Designing a minibinder for a Hymenobacter STAS/SEC14 domain-containing protein

The target is a STAS/SEC14 domain-containing protein from Hymenobacter.

Target sequence: MIPTPPLPLLQLTPRPDLGILMGRWGFQPGPAQLPAAYEELARVGLREKCCFWLQDIRRRTLNDPQTTQWLLTDFFPDMAAQLGARLCVAYLVGPDLHQQIVTGPAFAPIDSYTGQPFVVGFFGDEGEAISWLTAQQEAAHP

Starting binder sequence: GSPALREARRFARRIRRALRSGEMSEEEQERILFELIRRILRLARRYRRSRGEDKRDIFIALLILFPLARELSNEIKDPYIQRLLERLLRELLQ

Structure prediction before any mutation:
Amino acid sequence: MIPTPPLPLLQLTPRPDLGILMGRWGFQPGPAQLPAAYEELARVGLREKCCFWLQDIRRRTLNDPQTTQWLLTDFFPDMAAQLGARLCVAYLVGPDLHQQIVTGPAFAPIDSYTGQPFVVGFFGDEGEAISWLTAQQEAAHP
Amino acid sequence: GSPALREARRFARRIRRALRSGEMSEEEQERILFELIRRILRLARRYRRSRGEDKRDIFIALLILFPLARELSNEIKDPYIQRLLERLLRELLQ
Repeated sequence: MIPTPPLPLLQLTPRPDLGILMGRWGFQPGPAQLPAAYEELARVGLREKCCFWLQDIRRRTLNDPQTTQWLLTDFFPDMAAQLGARLCVAYLVGPDLHQQIVTGPAFAPIDSYTGQPFVVGFFGDEGEAISWLTAQQEAAHP
Repeated sequence: GSPALREARRFARRIRRALRSGEMSEEEQERILFELIRRILRLARRYRRSRGEDKRDIFIALLILFPLARELSNEIKDPYIQRLLERLLRELLQ
């Protein structure tokens, strides 16, 4: 049996034709690997000056509470400040993960982010995620 | 000393005390490593933008935190984090 090469934790693909930064997450890492992965995402986001992110986490499971709290209270606000613009993050999720997120204690609907420096949405379909990000781009630059 | 250096020393003392106790669970080790990596990454960003005395103090803070992160990554046996720390150190010293 020939072993299949492992997927990378995070593969980043800027899409300047769409104005988005795509991330494909290959597996669920240990929590200590998450700050490093998000730092790489931040580095590329700043280099590309891109505040519209599509993050495909269909191969991941639910974050631990420490990671969720860190993202919402530290990483996303800091990233928006560094970009000088509102950060829009669309997470592409599988059906089981989507159910766990929307029934979890940290879930907030998109409308609840009004007035905050970032917004997070969860989508089961890549086309819907891209359409939502496009609408956010149009709202930012009418 | 600067706030960055004082904070690094205080945090390092807490970690060393916890490691010496031998009472840290694997979950606690992972949580502490999460926090170490986060702080190292933030300090590294500030180092690149800093100058003079502030830059020196941030560098010393990094030298205090790197060995702790390396020790914990070895305890957890996490080669991804080990490689990350090597890359960050290399970038810091260029």

Every structure here is computed, and every verdict on binding comes from those models rather than from measurement.

Round 1 makes the replacement Phe34→Ala in the binder's second helix, and predicted affinity is far higher than for the starting design. The phenylalanine lies against the target's Ala32, Pro35, Gln66, Thr67 and Trp70, whereas the alanine touches just Pro31 and Ala32. The binder shifts, bringing its Glu30 against the target's Gly30 and Ala32 and its Ile37 against Pro35, while its Arg38 gives up a salt bridge to Asp74. A large ring can make many contacts and still hold two surfaces apart, so the likely gain is a closer fit for the helix as a whole. This variant becomes the running best.

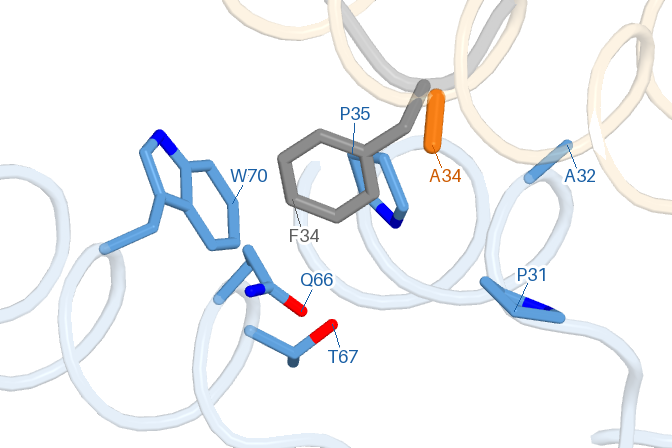
Phe34→Ala beside the target's Pro31, Ala32, Pro35, Gln66, Thr67 and Trp70, with the old side chain in gray, the new one in orange and target residues in blue. Only one of the repeated predictions is pictured each time, with dashes for its possible hydrogen bonds; some don't hold up in repeat predictions, and the text doesn't count them.

Round 2 pairs Glu30→Arg with Leu33→Lys. According to the prediction, this variant binds far worse than the running best. In the second helix, the binder's Glu30 rests on the target's Gly30, Pro31 and Ala32, and its Leu33 covers Ala32. The variant cannot be placed reliably, so its contacts are unknown. Long, positive side chains seem ill suited to this small, uncharged patch, though either replacement could be responsible.

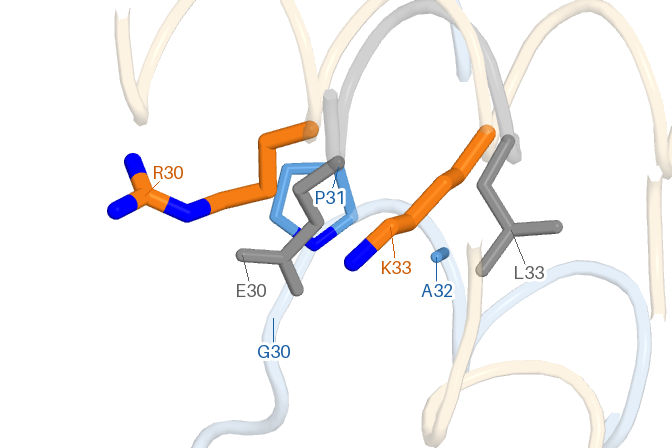
Glu30→Arg and Leu33→Lys laid onto the earlier design's pose, near the target's Gly30, Pro31 and Ala32.

Round 3 tries Arg45→Tyr in the second helix and Arg87→Trp in the fourth. In a word, the predicted result is worse. The binder's Arg45 forms a salt bridge with the target's Asp78, and its Arg87 forms one with Glu40, despite lying near the like-charged Arg43. The tyrosine leans on Asp78 and Gln82 and the tryptophan on Arg43, but neither ring can pair with a negative charge. Losing the salt bridges probably outweighs the new packing.

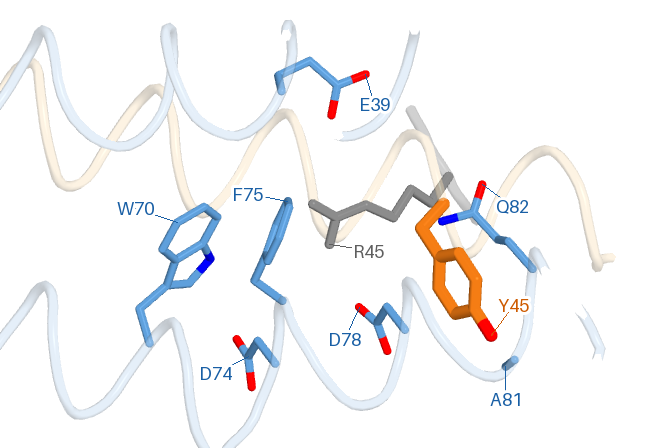
Arg45→Tyr among target residues including Glu39, Trp70, Asp74, Asp78 and Gln82.

Round 4 tests Ala34→Val, and predicted affinity turns out far lower. The binder's alanine sits against the target's Pro31 and Ala32, while the valine variant finds no dependable binding position. Valine is only modestly larger, but it branches right beside the backbone and is less comfortable in a helix. Together with the phenylalanine result, this suggests that position 34 has very little room.

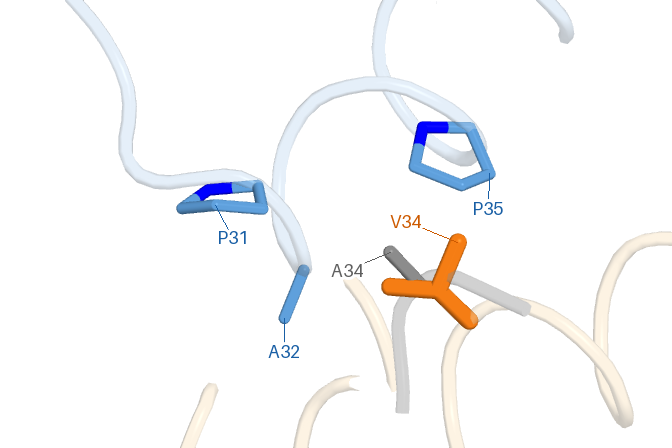
Ala34→Val next to the target's Pro31, Ala32 and Pro35.

Round 5 combines Glu30→Asp and Arg31→Met, for a predicted affinity higher than that of the running best. The binder's Asp30 keeps the glutamate's contacts with the target's Gly30, Pro31 and Ala32 and adds a hydrogen bond to the Ala32 backbone. Its Met31 settles against Pro31, where the arginine has no lasting partner. Farther away, the binder's Arg87 switches its salt bridge from the target's Glu40 to Glu39. A shorter acid positioned for a backbone bond and a nonpolar chain against a proline are both plausible gains, and this round cannot separate them. Both are carried forward.

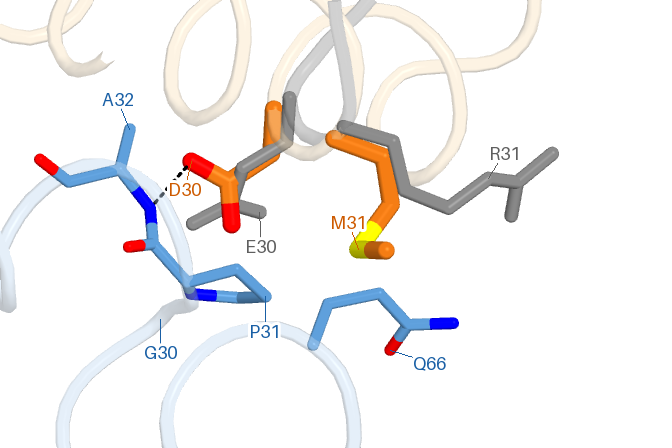
Glu30→Asp and Arg31→Met with the target's Gly30, Pro31, Ala32 and Gln66.

Round 6 introduces Leu33→Ala and Ile64→Val, and the variant is predicted to bind worse than the running best. The binder's Leu33 covers the target's Ala32, which an alanine only grazes. Position 64, in the binder's third helix, stays out of steady contact with either side chain. Lost nonpolar cover over Ala32 is the simpler explanation, although an effect of Val64 on the binder's own fold remains possible.

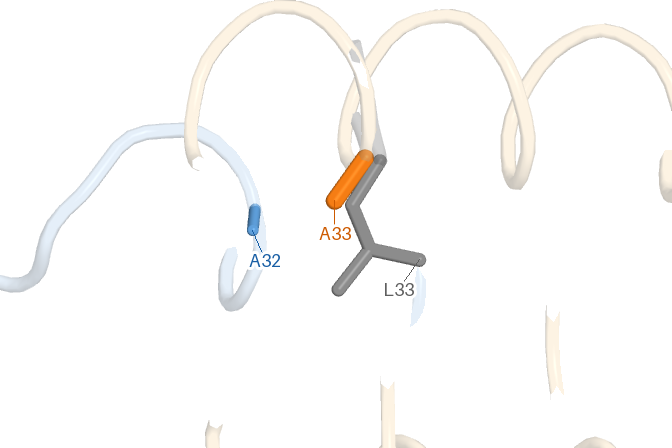
Leu33→Ala opposite the target's Ala32.

Round 7 tries Arg38→Phe, and the one-word summary of the prediction is worse. From the second helix, the binder's arginine lies along the target's Pro35 and Trp70. The phenylalanine keeps these neighbors and adds Gln66 and Thr67, so the contacts alone do not explain the decline. A rigid ring may fit this surface less comfortably than a chain that can bend.

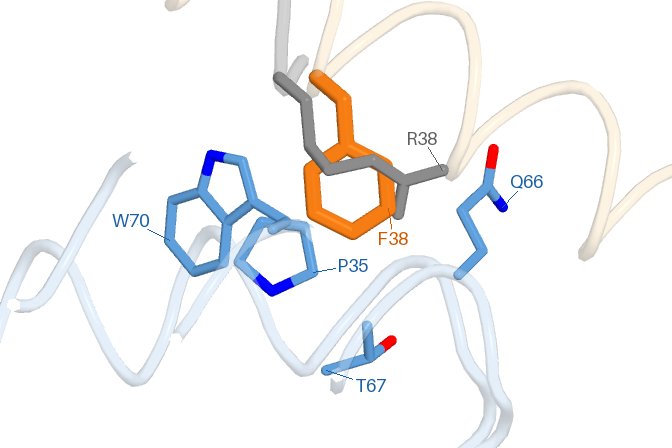
Arg38→Phe facing the target's Pro35, Gln66, Thr67 and Trp70.

Round 8 makes the replacement Arg87→Gln, after which computed affinity comes out far lower. The binder's arginine has a salt bridge to the target's Glu39. The shorter, neutral glutamine merely brushes Arg43, and the binder moves on the target. This suggests that the charge pair helps hold the fourth helix in place, and that polarity alone is no substitute.

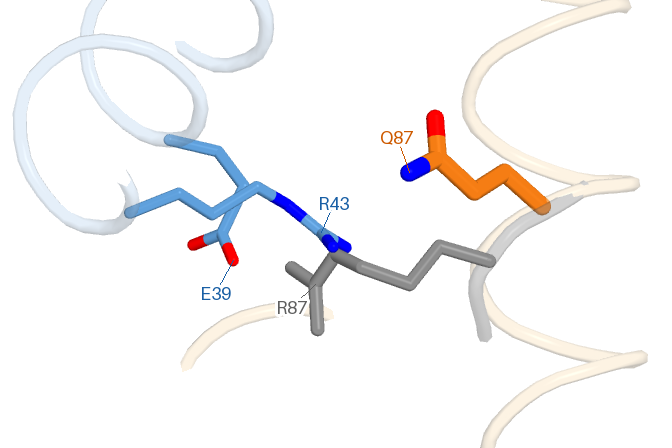
Arg87→Gln near the target's Glu39 and Arg43.

Round 9 tests Asp30→Ile, and modelled affinity is far below that of the running best. The binder's aspartate nestles against the target's Gly30, Pro31 and Ala32 and hydrogen-bonds to the Ala32 backbone. With isoleucine, no trustworthy arrangement of the complex emerges. A branched hydrocarbon cannot accept a hydrogen bond, so it may both crowd the site and leave the target's backbone without a partner.

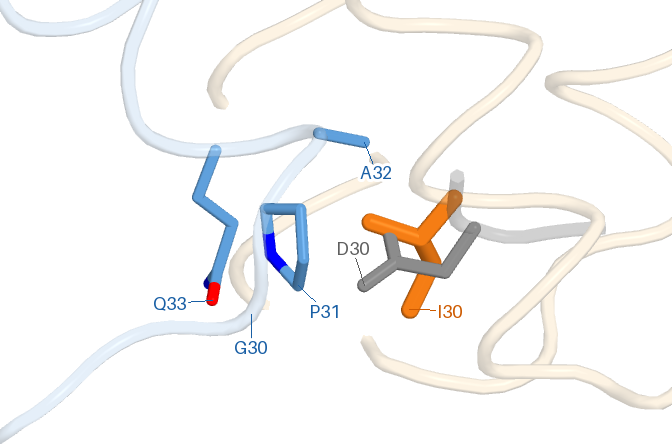
Asp30→Ile laid onto the earlier design's pose, beside the target's Gly30, Pro31, Ala32 and Gln33.

Round 10 brings together Asp78→Glu in a binder loop with Ile81→Tyr and Arg83→Tyr in the fourth helix. The prediction has this variant binding worse than the running best. The binder's Asp78 hydrogen-bonds to the target's Gln33, while the longer glutamate keeps the contact but loses the bond. Its Ile81 fits against Ala32 and Gln33, whereas Tyr81 only skims Ala32 and Ala36. Tyr83 just reaches the target's Glu40 from a position that had no steady contact. The looser hold around Gln33 is a likely cost, but no single replacement can be blamed.

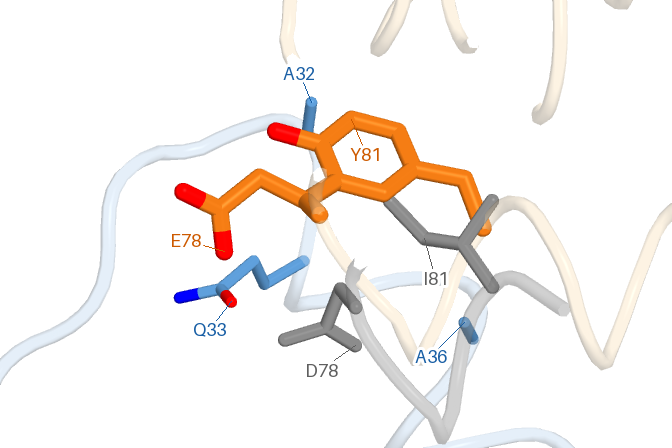
Ile81→Tyr and Asp78→Glu around the target's Ala32, Gln33 and Ala36.

Round 11 tries Arg87→Trp by itself. Put in a word, predicted binding is worse. The binder loses its salt bridge to the target's Glu39, and the tryptophan lies against Arg43, as in round 3. That packing may offer some compensation, since the decline is smaller than with glutamine. Both neutral replacements fall short of arginine, which points to a need for positive charge here.

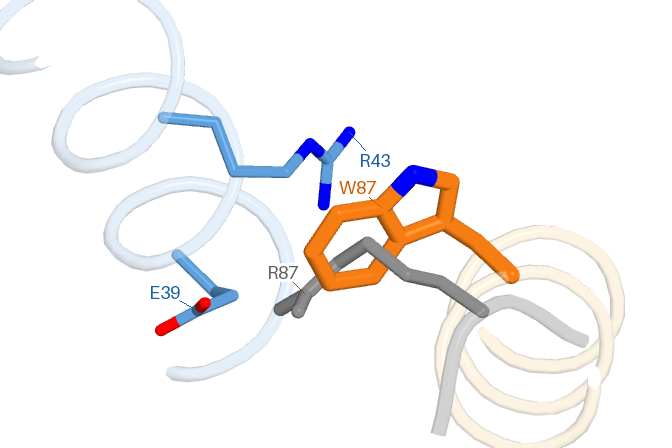
Arg87→Trp beside the target's Glu39 and Arg43.

Round 12 combines Asp30→Gln with Ala34→Phe, and predicted affinity ends up far lower. The binder's Gln30 retains the hydrogen bond to the target's Ala32 backbone. Its restored Phe34 spreads across Pro31, Pro35, Gln66, Thr67 and Trp70 but no longer touches Ala32. Elsewhere, the binder's Ile81 loses Ala32 and its Arg87 loses the Glu39 salt bridge. Round 1 makes the ring the main suspect, though the glutamine may contribute.

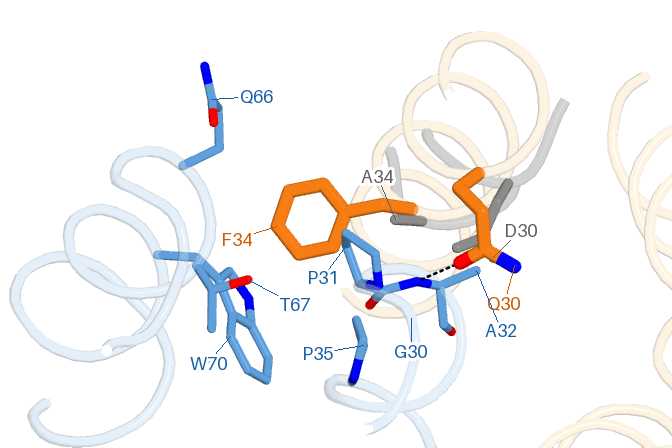
Ala34→Phe and Asp30→Gln with the target's Gly30, Pro31, Ala32, Pro35, Gln66, Thr67 and Trp70.

Round 13 applies Arg38→Met, Ile81→Val and Leu84→Phe, and predicted affinity rises above that of the running best. The binder's Met38 keeps the target's Pro35 and Trp70 and extends to Gln66 and Thr67. Phenylalanine reaches the same residues in round 7, so any advantage of methionine may lie in its flexibility. In the fourth helix, Val81 preserves the contacts with the target's Ala32 and Gln33, and Phe84 those with Ala36 and Glu39.

The binder's Met31 also gains contact with the target's Asp64 and Gln66, including a backbone hydrogen bond to Gln66, while its Tyr80 loses a hydrogen bond to the backbone of the target's Leu10. The improvement belongs to the three replacements as a group, and all enter the running best.

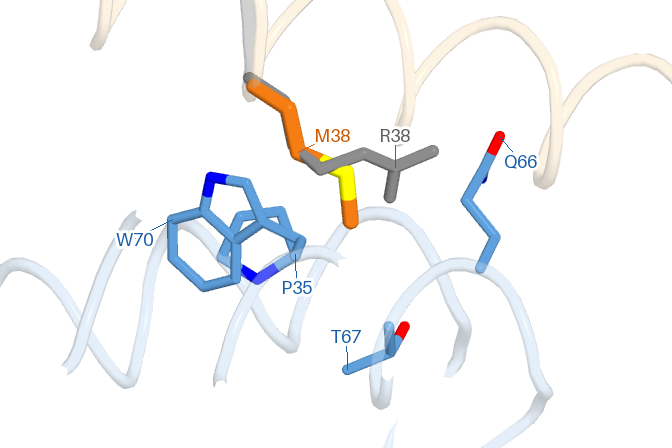
Arg38→Met against the target's Pro35, Gln66, Thr67 and Trp70.

Round 14 pairs Arg39→Lys with Leu41→Ile, both in the second helix. The variant is predicted to bind much as the running best does. Neither side chain at binder position 39 engages the target steadily. The binder's Leu41 touches the target's Pro35, Glu39 and Trp70, and isoleucine keeps all but Trp70. These conservative changes appear to be tolerated, but neither is kept.

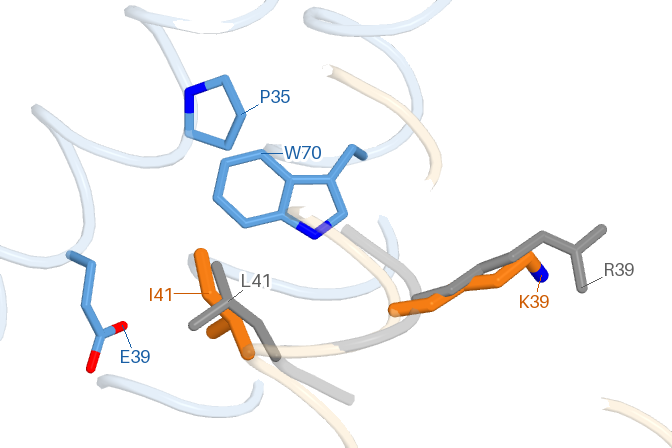
Leu41→Ile and Arg39→Lys, shown with the target's Pro35, Glu39 and Trp70.

Round 15 tests Glu35→Lys, and the word for this prediction is neutral. The binder's glutamate, in the second helix, hardly reaches the target's Gln66, while lysine rests against it. The binder's Arg45 also picks up a salt bridge to the target's Asp74. Those additions bring no clear benefit, and charge seems to matter little at position 35. The running best stays as it is.

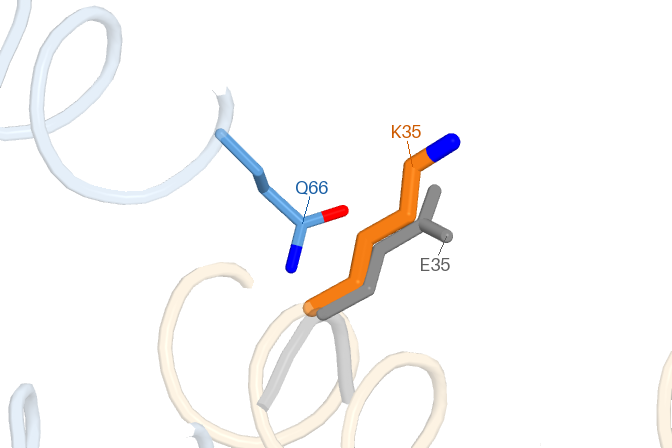
Glu35→Lys next to the target's Gln66.

Round 16 makes the replacements Glu35→Ile, Arg42→Leu and Glu91→Gln, and computed affinity proves far lower. The binder's Ile35 gains packing with the target's Gln66 and Thr67, and at position 91 a faint contact with Arg43 disappears. Leu42, in the second helix, now presses a hydrocarbon against the target's Asp74 and Asp78, where arginine had a salt bridge to Asp74. The binder shifts, breaking the hydrogen bonds from its Asp30 to Ala32 and its Met31 to Gln66. Leaving the target's acids beside a leucine is the likeliest cause, though that replacement is not tested alone.

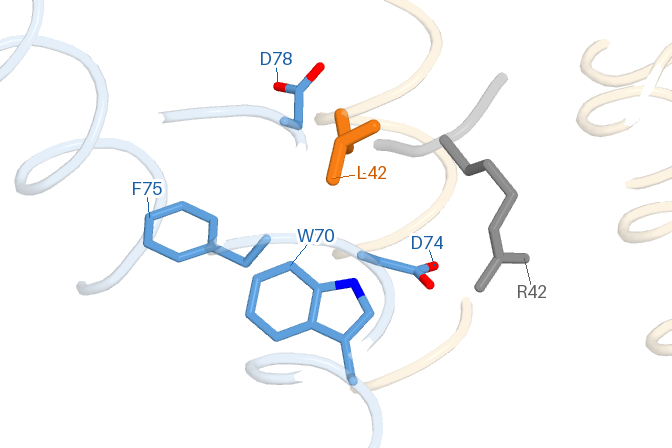
Arg42→Leu among the target's Trp70, Asp74, Phe75 and Asp78.

Round 17 tries Tyr80→Trp in the fourth helix, and predicted affinity is similar to that of the running best. Both binder side chains lie against the target's Leu9, Gln33, Ala36 and Ala37. The larger ring finds no new partner, suggesting that either aromatic covers this patch adequately. The tyrosine stays.

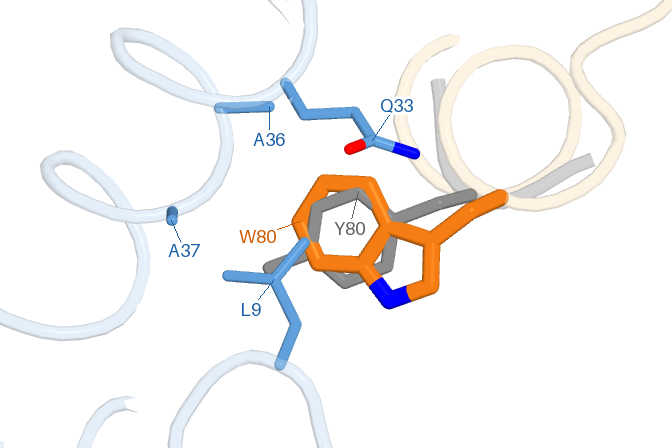
Tyr80→Trp against the target's Leu9, Gln33, Ala36 and Ala37.

The best design overall comes from round 13 and carries Glu30→Asp, Arg31→Met, Phe34→Ala, Arg38→Met, Ile81→Val and Leu84→Phe. It is predicted to bind far better than the starting design, and its interface is modelled with confidence.

Final binder sequence: GSPALREARRFARRIRRALRSGEMSEEEQDMILAELIMRILRLARRYRRSRGEDKRDIFIALLILFPLARELSNEIKDPYVQRFLERLLRELLQ

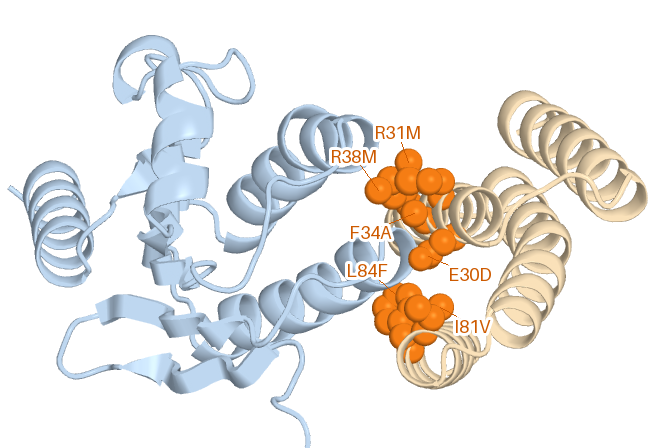
The whole final complex, with the target in pale blue, the binder in pale orange and side chains that differ from the start as orange spheres.

The predictions favor a binder whose second helix fits closely against the target's Pro31, Ala32 and Pro35. That calls for a side chain as small as alanine at binder position 34, a short hydrogen-bond acceptor such as aspartate at 30, and nonpolar cover from Leu33 and Ile37. Flexible methionines at 31 and 38 and an aliphatic residue at 41 extend the contact toward the target's Gln66 and Trp70. The binder's Asp78 bonds to the target's Gln33, and the fourth helix adds an aromatic at 80, a compact nonpolar residue at 81 and phenylalanine at 84. Several of these preferences rest on grouped replacements.

The predictions also favor positive charge opposite the target's acids. In the final model, the binder's Arg42 pairs with Asp74, Arg45 with Glu39 and Asp78, and Arg87 with Glu40, and the evidence is most direct for Arg87. They argue against bulk or branching at binder position 34, a hydrocarbon at 30, a rigid ring at 38, and trading salt bridges for packing, even when the new side chain touches more of the target.